Target, a DUF1697 domain-containing protein: MDYIALLRGINVGNSIKINMKELKTLFEQCGFSNVSTYINSGNVIFKSNDKKNSITENIEKALHITSGNEVKVLVKTKSEVVEIANSIPGDWQNNDDLKTDVAYLFESIDNENIINELPIKKEYIQVIYVKGALIWNVRREDYNKSHLNKIISHKAYKDMTIRNVNTARYLAKC

Starting design, a 65-residue minibinder: NKEKKERKKLKKEFKYYFDKYKKTKSEKYLNKLYNVLAKLKDLQDRYGLGGYAEVADEFAKYYHQ

Predicted complex (target, then binder):
Amino acid sequence: MDYIALLRGINVGNSIKINMKELKTLFEQCGFSNVSTYINSGNVIFKSNDKKNSITENIEKALHITSGNEVKVLVKTKSEVVEIANSIPGDWQNNDDLKTDVAYLFESIDNENIINELPIKKEYIQVIYVKGALIWNVRREDYNKSHLNKIISHKAYKDMTIRNVNTARYLAKC
Amino acid sequence: NKEKKERKKLKKEFKYYFDKYKKTKSEKYLNKLYNVLAKLKDLQDRYGLGGYAEVADEFAKYYHQ
């Protein structure tokens, strides 16, 4: 089965640093096949016959051993990533005027009511829920007015991993 | 260039306001941090400049302890 692993907080500044060649090797050593990475934000494409929970446990253990830190990993099937990407309105872009992100949700917060828990101001931001993700679109000039900048202070932040829409669309096509 | 200089300035501002927030728990400094983080995220999203996720992770770990 084709899978995508989404790592939280990897290869940024002085946090966990692992180059993409090392990350590929780490996944191959977990027994995964056809391993490739996309950019340095912790997106890994691979094949496995294992179950999601087993895959997740193996990746997180291997990352902890290699880095000395806990790296939380979200594992999705290719089909789930494609369904999420297909739900994104076509005019929702990441450019000079617009900011569109996909917040991939861990199971603990993957429900429609999560929208109501976030500190966002809906008069300034468009947000939709689909199974496995929140997707939002905001004019860059309205980012602070929308309170999207305050998501990092919400308890739900630890249970999501965010990619811009260009990454989300790429992962659906690769 | 101009964006790299701004990033360096914003990282210094993050450190200053974060230290003040840790000492005081003041909402004033928290709002300053939100603004600095938003600007760093914008530089990352628009120009590919790193630095946002590091400081965002550092802030979030402290805030949620």

The site combined the target's helical residues around R140, Y143 and K150–Y157, strand residues including K99 and D101, and the loop around V12 and G13. The binder faced it with its second and third helices and the loop between them. All structures were computer models, and all binding effects were predicted by evaluating those models rather than measured.

## Variant 1: Y34L and F59Y

Binder Y34 lay against target K150 and hydrogen-bonded to S153, while binder F59 contacted target I152. The predicted effect of changing both was negative, and no reliable binding arrangement emerged. Leucine cannot make the side-chain hydrogen bond, and tyrosine adds a hydroxyl near a hydrophobic residue; either could have been responsible.

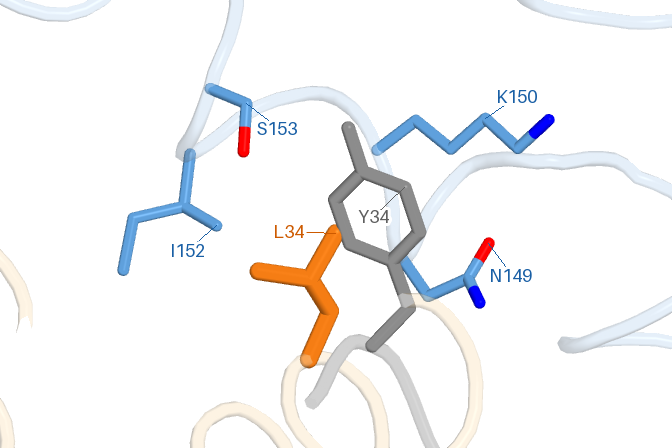
Y34L near target N149, K150, I152 and S153, with the old side chain gray, the new one orange and target residues blue. Throughout, dashed lines are the polar contacts of just the one model drawn; some don't hold up in repeat predictions, and the text doesn't count them.

## Variant 2: Y34W and Y63F

Both binder tyrosines touched target S153, Y34 through a hydrogen bond and Y63 through packing. Replacing them brought a predicted loss, with the binder's placement uncertain. Both positions stayed aromatic but lost a hydroxyl, and this variant could not separate their effects.

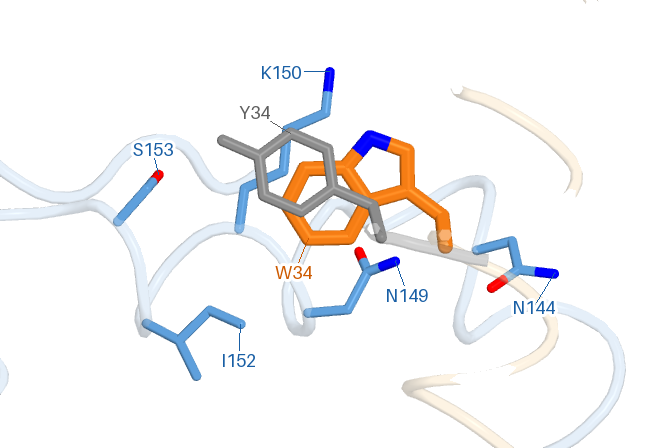
Y34W beside target N149, K150, I152 and S153.

## Variant 3: R46M

Binder R46, in helix 2, rested against target R140, bringing like charges together. The modelled interface was about as good with methionine, which only grazed R140. Relief of repulsion may have been offset by lost packing.

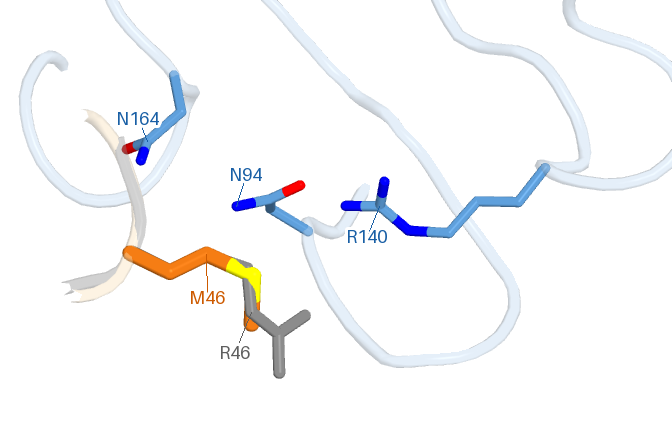
R46M near target N94, R140 and N164, with the old binder overlaid on the new pose.

## Variant 4: Y34R

This change replaced the binder tyrosine that contacted target K150 and S153. The predicted effect was neutral. R34 kept the hydrogen bond to S153 and packed against N149 and K150, despite sharing the lysine's charge. Elsewhere, binder N35 and Q44 gained hydrogen bonds to target N149 and N11, respectively. A long side chain able to reach and bond to S153 apparently could stand in for the ring.

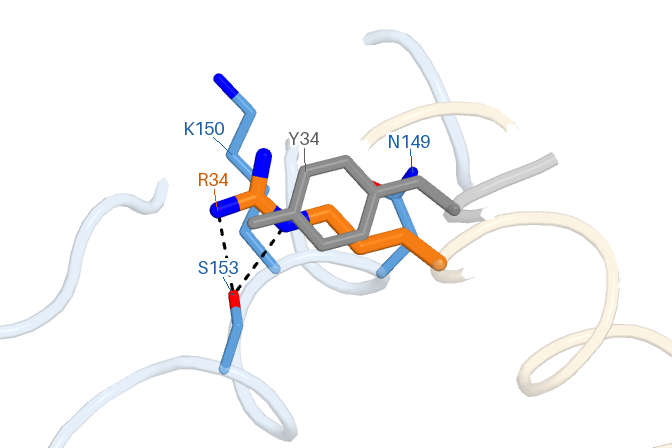
Y34R with target N149, K150 and S153.

## Variant 5: Y63S

Binder Y63, near the end of helix 3, leaned on target S153. With serine there, the modelled interface deteriorated and no dependable pose was found. Serine retained a hydroxyl but was probably too short to supply the ring's packing.

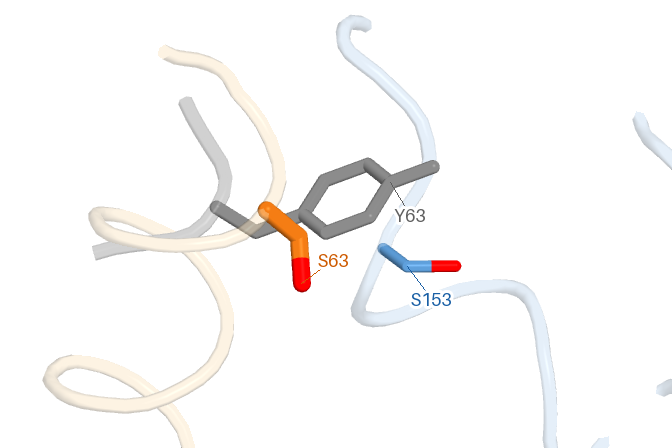
Y63S next to target S153.

## Variant 6: E54D

Binder E54, at the start of helix 3, contacted target G13. Shortening it made little predicted difference. D54 kept the charge and only brushed target N11 and S15, suggesting that the G13 contact contributed little.

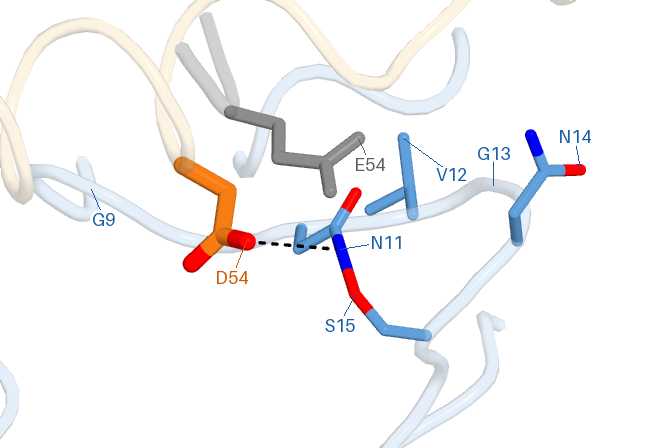
E54D beside the target loop, including N11, G13 and S15.

## Variant 7: Y34W

Tryptophan again replaced binder Y34, the partner of target K150 and S153, this time alone. The result was a predicted loss, without a trustworthy pose. This change could therefore account for the loss in variant 2. The bulky, rigid indole perhaps could not reach S153 in the geometry available to tyrosine or flexible arginine.

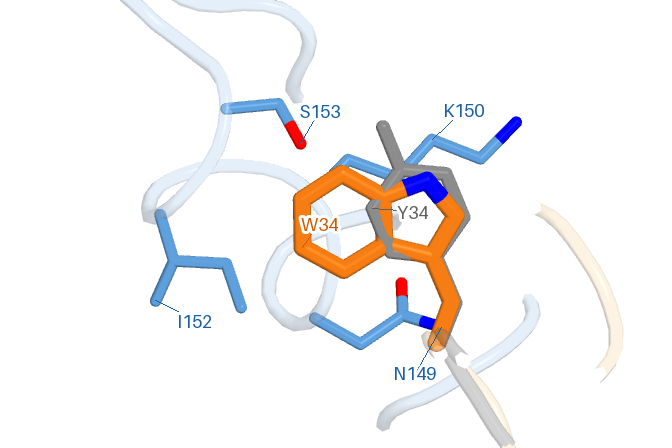
Y34W near target K150, I152 and S153, with the variant overlaid on the earlier design's pose.

## Variant 8: G48Q

Binder G48, in the connecting loop, had no persistent contact with the target. Glutamine gave a predicted gain, and this variant became the running best. Q48 packed against target I39 and formed a backbone hydrogen bond with N40, plausibly anchoring the loop in this pose.

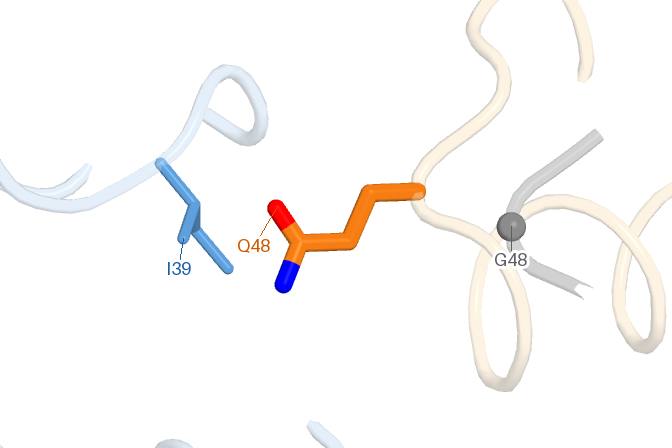
G48Q beside target I39.

## Variant 9: D57W

Binder D57, in helix 3, made only glancing contact with target G9. The predicted effect of tryptophan was strongly negative, and the binder could not be placed reliably. The large ring may have crowded the neighbouring target loop.

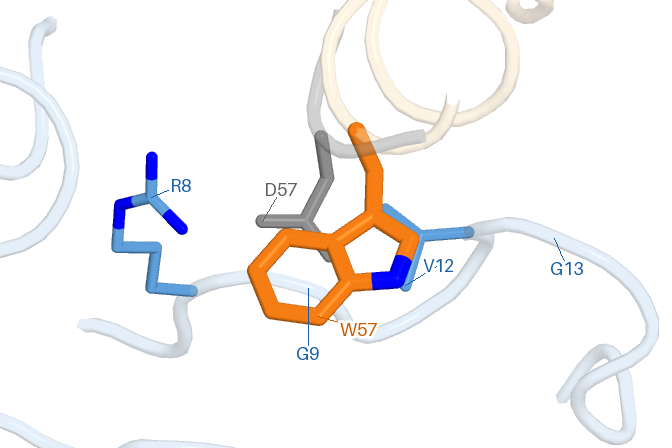
D57W near target R8, G9, V12 and G13.

## Variant 10: Y52F

Binder Y52, in the loop, lightly touched target I152 and Y157. Removing its hydroxyl left the prediction essentially unchanged. F52 was similarly peripheral, skimming target N11 and Y157, so the hydroxyl seemed dispensable in this pose.

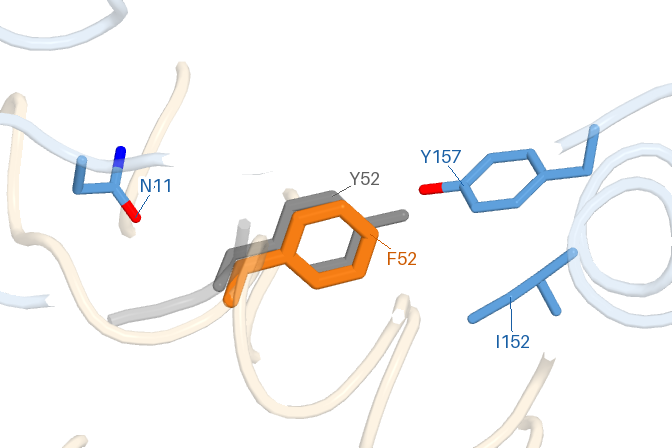
Y52F with target N11, I152 and Y157.

## Variant 11: D57Q

Glutamine replaced binder D57, which sat at the edge of contact with target G9. There was no clear predicted gain or loss. Q57 made no lasting target contact. Its tolerance suggested that tryptophan's problem had been bulk rather than loss of the negative charge.

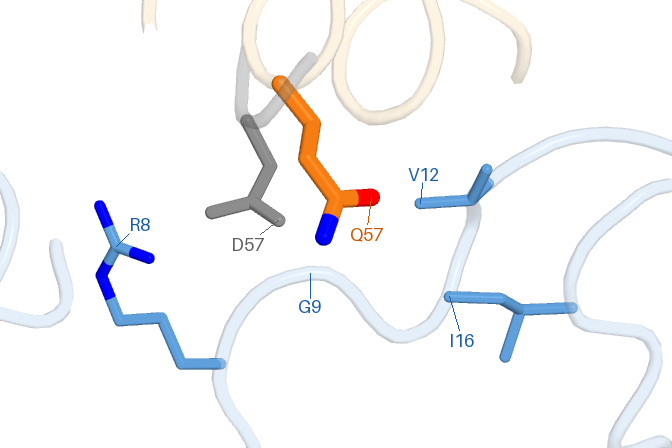
D57Q near target R8, G9, V12 and I16.

## Variant 12: H64Y

Binder H64 packed against target S153 and H154 and hydrogen-bonded to the H154 backbone. The modelled interface deteriorated with tyrosine. Yet Y64 contacted target S153, H154 and K155 and bonded to the backbone of each. These contacts did not explain the loss, a reminder that touching more residues need not improve a design.

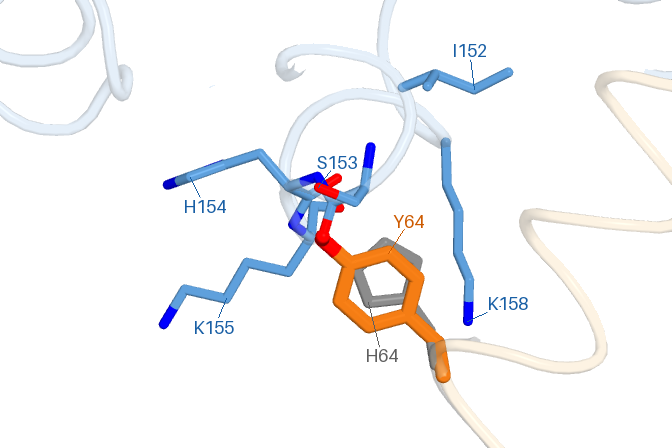
H64Y alongside target S153, H154 and K155.

## Variant 13: D45S

Binder D45, in helix 2, formed a salt bridge with target K99 and a backbone hydrogen bond with N164, while lying near the like-charged D101. Serine produced a large predicted loss and left the pose unresolved. The attraction to K99 probably mattered more than any repulsion from D101.

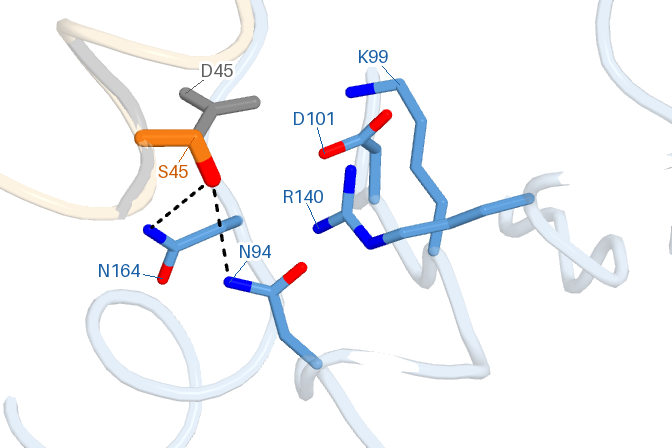
D45S among target K99, D101, R140 and N164.

## Variant 14: K41I and E54V

Binder K41 lay close to the positive charge of target K99, and binder E54 now only grazed target N11 and S15. Together, the changes had a neutral predicted effect. I41 lightly touched target K99 and Y143, and V54 packed against V12 and S15. The pose shifted, giving binder D45 a salt bridge with target R140 and bringing binder Y52 against target Y157 and I162. Why this yielded no net benefit was unclear, and the variant was not carried forward.

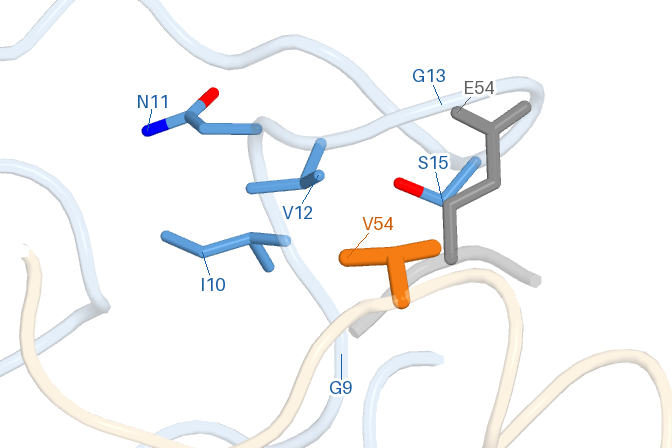
E54V beside target N11, V12, G13 and S15.

## Variant 15: K41V and A53P

Binder K41 still faced target K99, while binder A53, just before helix 3, brushed target I10 and N11. The modelled interface improved greatly, making this variant the running best. V41 packed against target K99 and Y143, whereas P53 made no consistent contact. The pose shifted, and binder D45 gained a salt bridge with target R140 and hydrogen bonds to N94 and N164.

Valine may have replaced repulsion with hydrophobic packing, and proline may have stiffened the turn into helix 3. Neither was tested alone, so the gain belonged to the pair. Variant 14 had also removed the lysine and gained the R140 bridge, so those features alone were not enough.

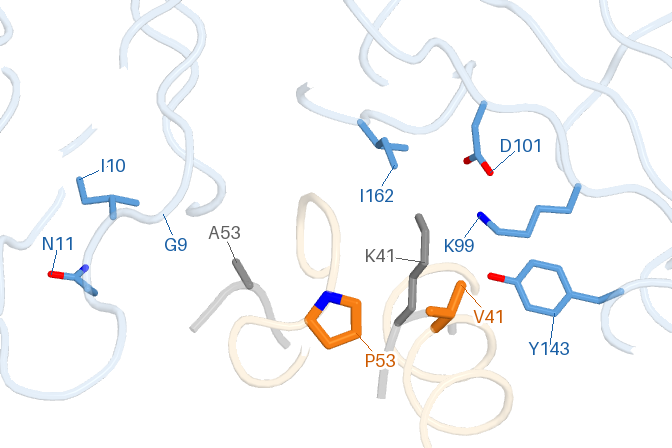
K41V and A53P with target I10, N11, K99 and Y143.

## Variant 16: D45Y

Binder D45 now bridged target K99 and R140 and hydrogen-bonded to N94 and N164, still close to D101. Tyrosine had a strongly negative predicted effect, and no credible pose remained. Both a small and a large neutral replacement had fared poorly, pointing to the carboxylate as the feature this polar site needed.

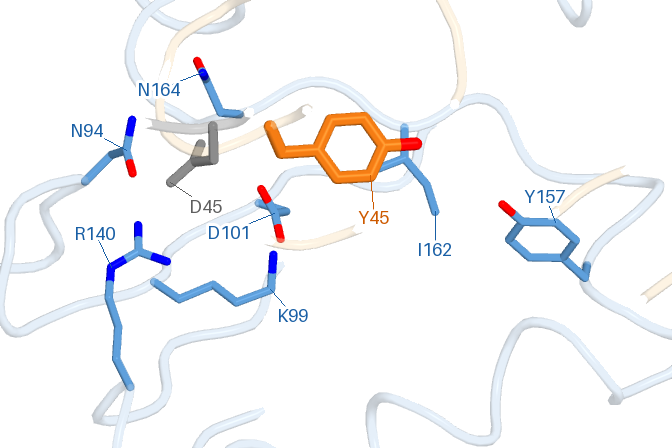
D45Y among target N94, K99, R140 and N164.

## Variant 17: Q48G

This change reversed that of variant 8. In the shifted pose, binder Q48 hydrogen-bonded to target N164 and T167. The predicted effect of restoring glycine was positive, and the variant became the running best. G48 had only faint contact with target I39 and N164, but binder L49 now packed against target N40 and S41, and binder L37 against target N149. The packing of binder V41 on target K99 and of binder R46 on target R140 was lost.

Glycine's flexibility may have let the loop settle better once V41 and P53 were present. The preferred residue at position 48 thus appeared to depend on the rest of the design.

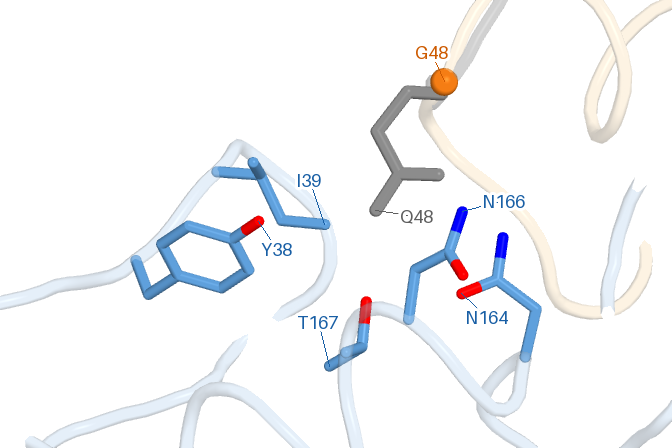
Q48G near target I39, N164 and T167.

## Variant 18: A38K and D57N

Binder A38 packed against target Y143. Binder D57, once peripheral, now formed a salt bridge with target R8, hydrogen-bonded to Y157 and contacted V12. Changing both caused a large predicted loss. Neither K38 nor N57 held a stable contact, and binder Y34, L49 and Y52 also lost interactions. Lysine may have been too long for the space beside Y143, and asparagine could not maintain the salt bridge, but their contributions were not separated. The earlier tolerance of Q57 came from a pose without that bridge.

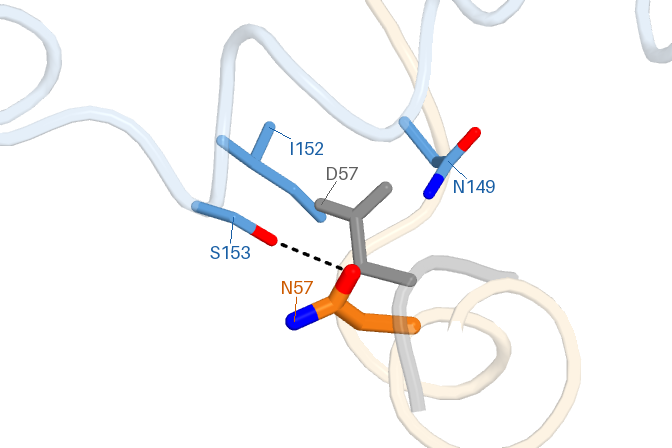
D57N with target N149, I152 and S153, the old binder overlaid on the new pose.

## Final design and target preferences

The best design overall was variant 17: NKEKKERKKLKKEFKYYFDKYKKTKSEKYLNKLYNVLAKLVDLQDRYGLGGYPEVADEFAKYYHQ

It differed from the start only by K41V and A53P. Its predicted interface was far better than the starting one and was modelled with confidence.

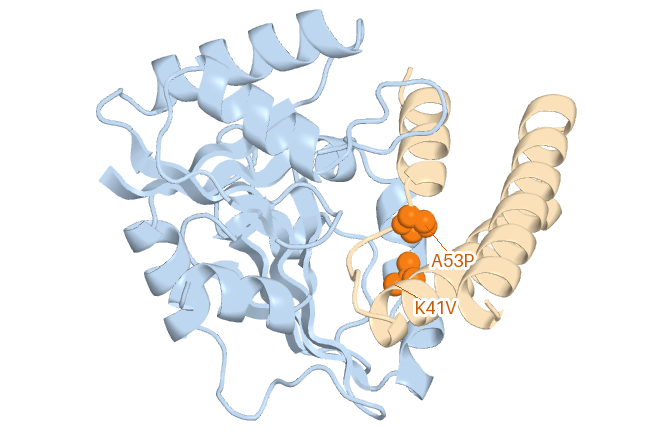
The final complex, with the target pale blue, the binder pale orange and the side chains that differ from the start as orange spheres.

The predictions most clearly favored aspartate at binder position 45, between target K99 and R140 and within hydrogen-bonding reach of N94 and N164. Binder D42 also paired with target R140, and binder D57 with target R8, although the value of these bridges was not isolated.

Around target I152 and S153, the predictions favored a side chain at binder position 34 that could both pack and hydrogen-bond, either tyrosine or arginine, together with tyrosine at 63 and histidine at 64. Binder L37, Y52 and F59 covered target I152 in the final model, while the small, nonpolar A38 and V41 met target Y143. Valine at 41 was favored jointly with proline at 53, and in that setting glycine was preferred to glutamine at 48. Positions 46, 52 and 54 tolerated the substitutions tried, but only earlier poses were tested.

The predictions argued against neutral replacements for binder D45, tryptophan at 34 or 57, serine at 63, tyrosine at 64, and the pairs Y34L with F59Y and A38K with D57N.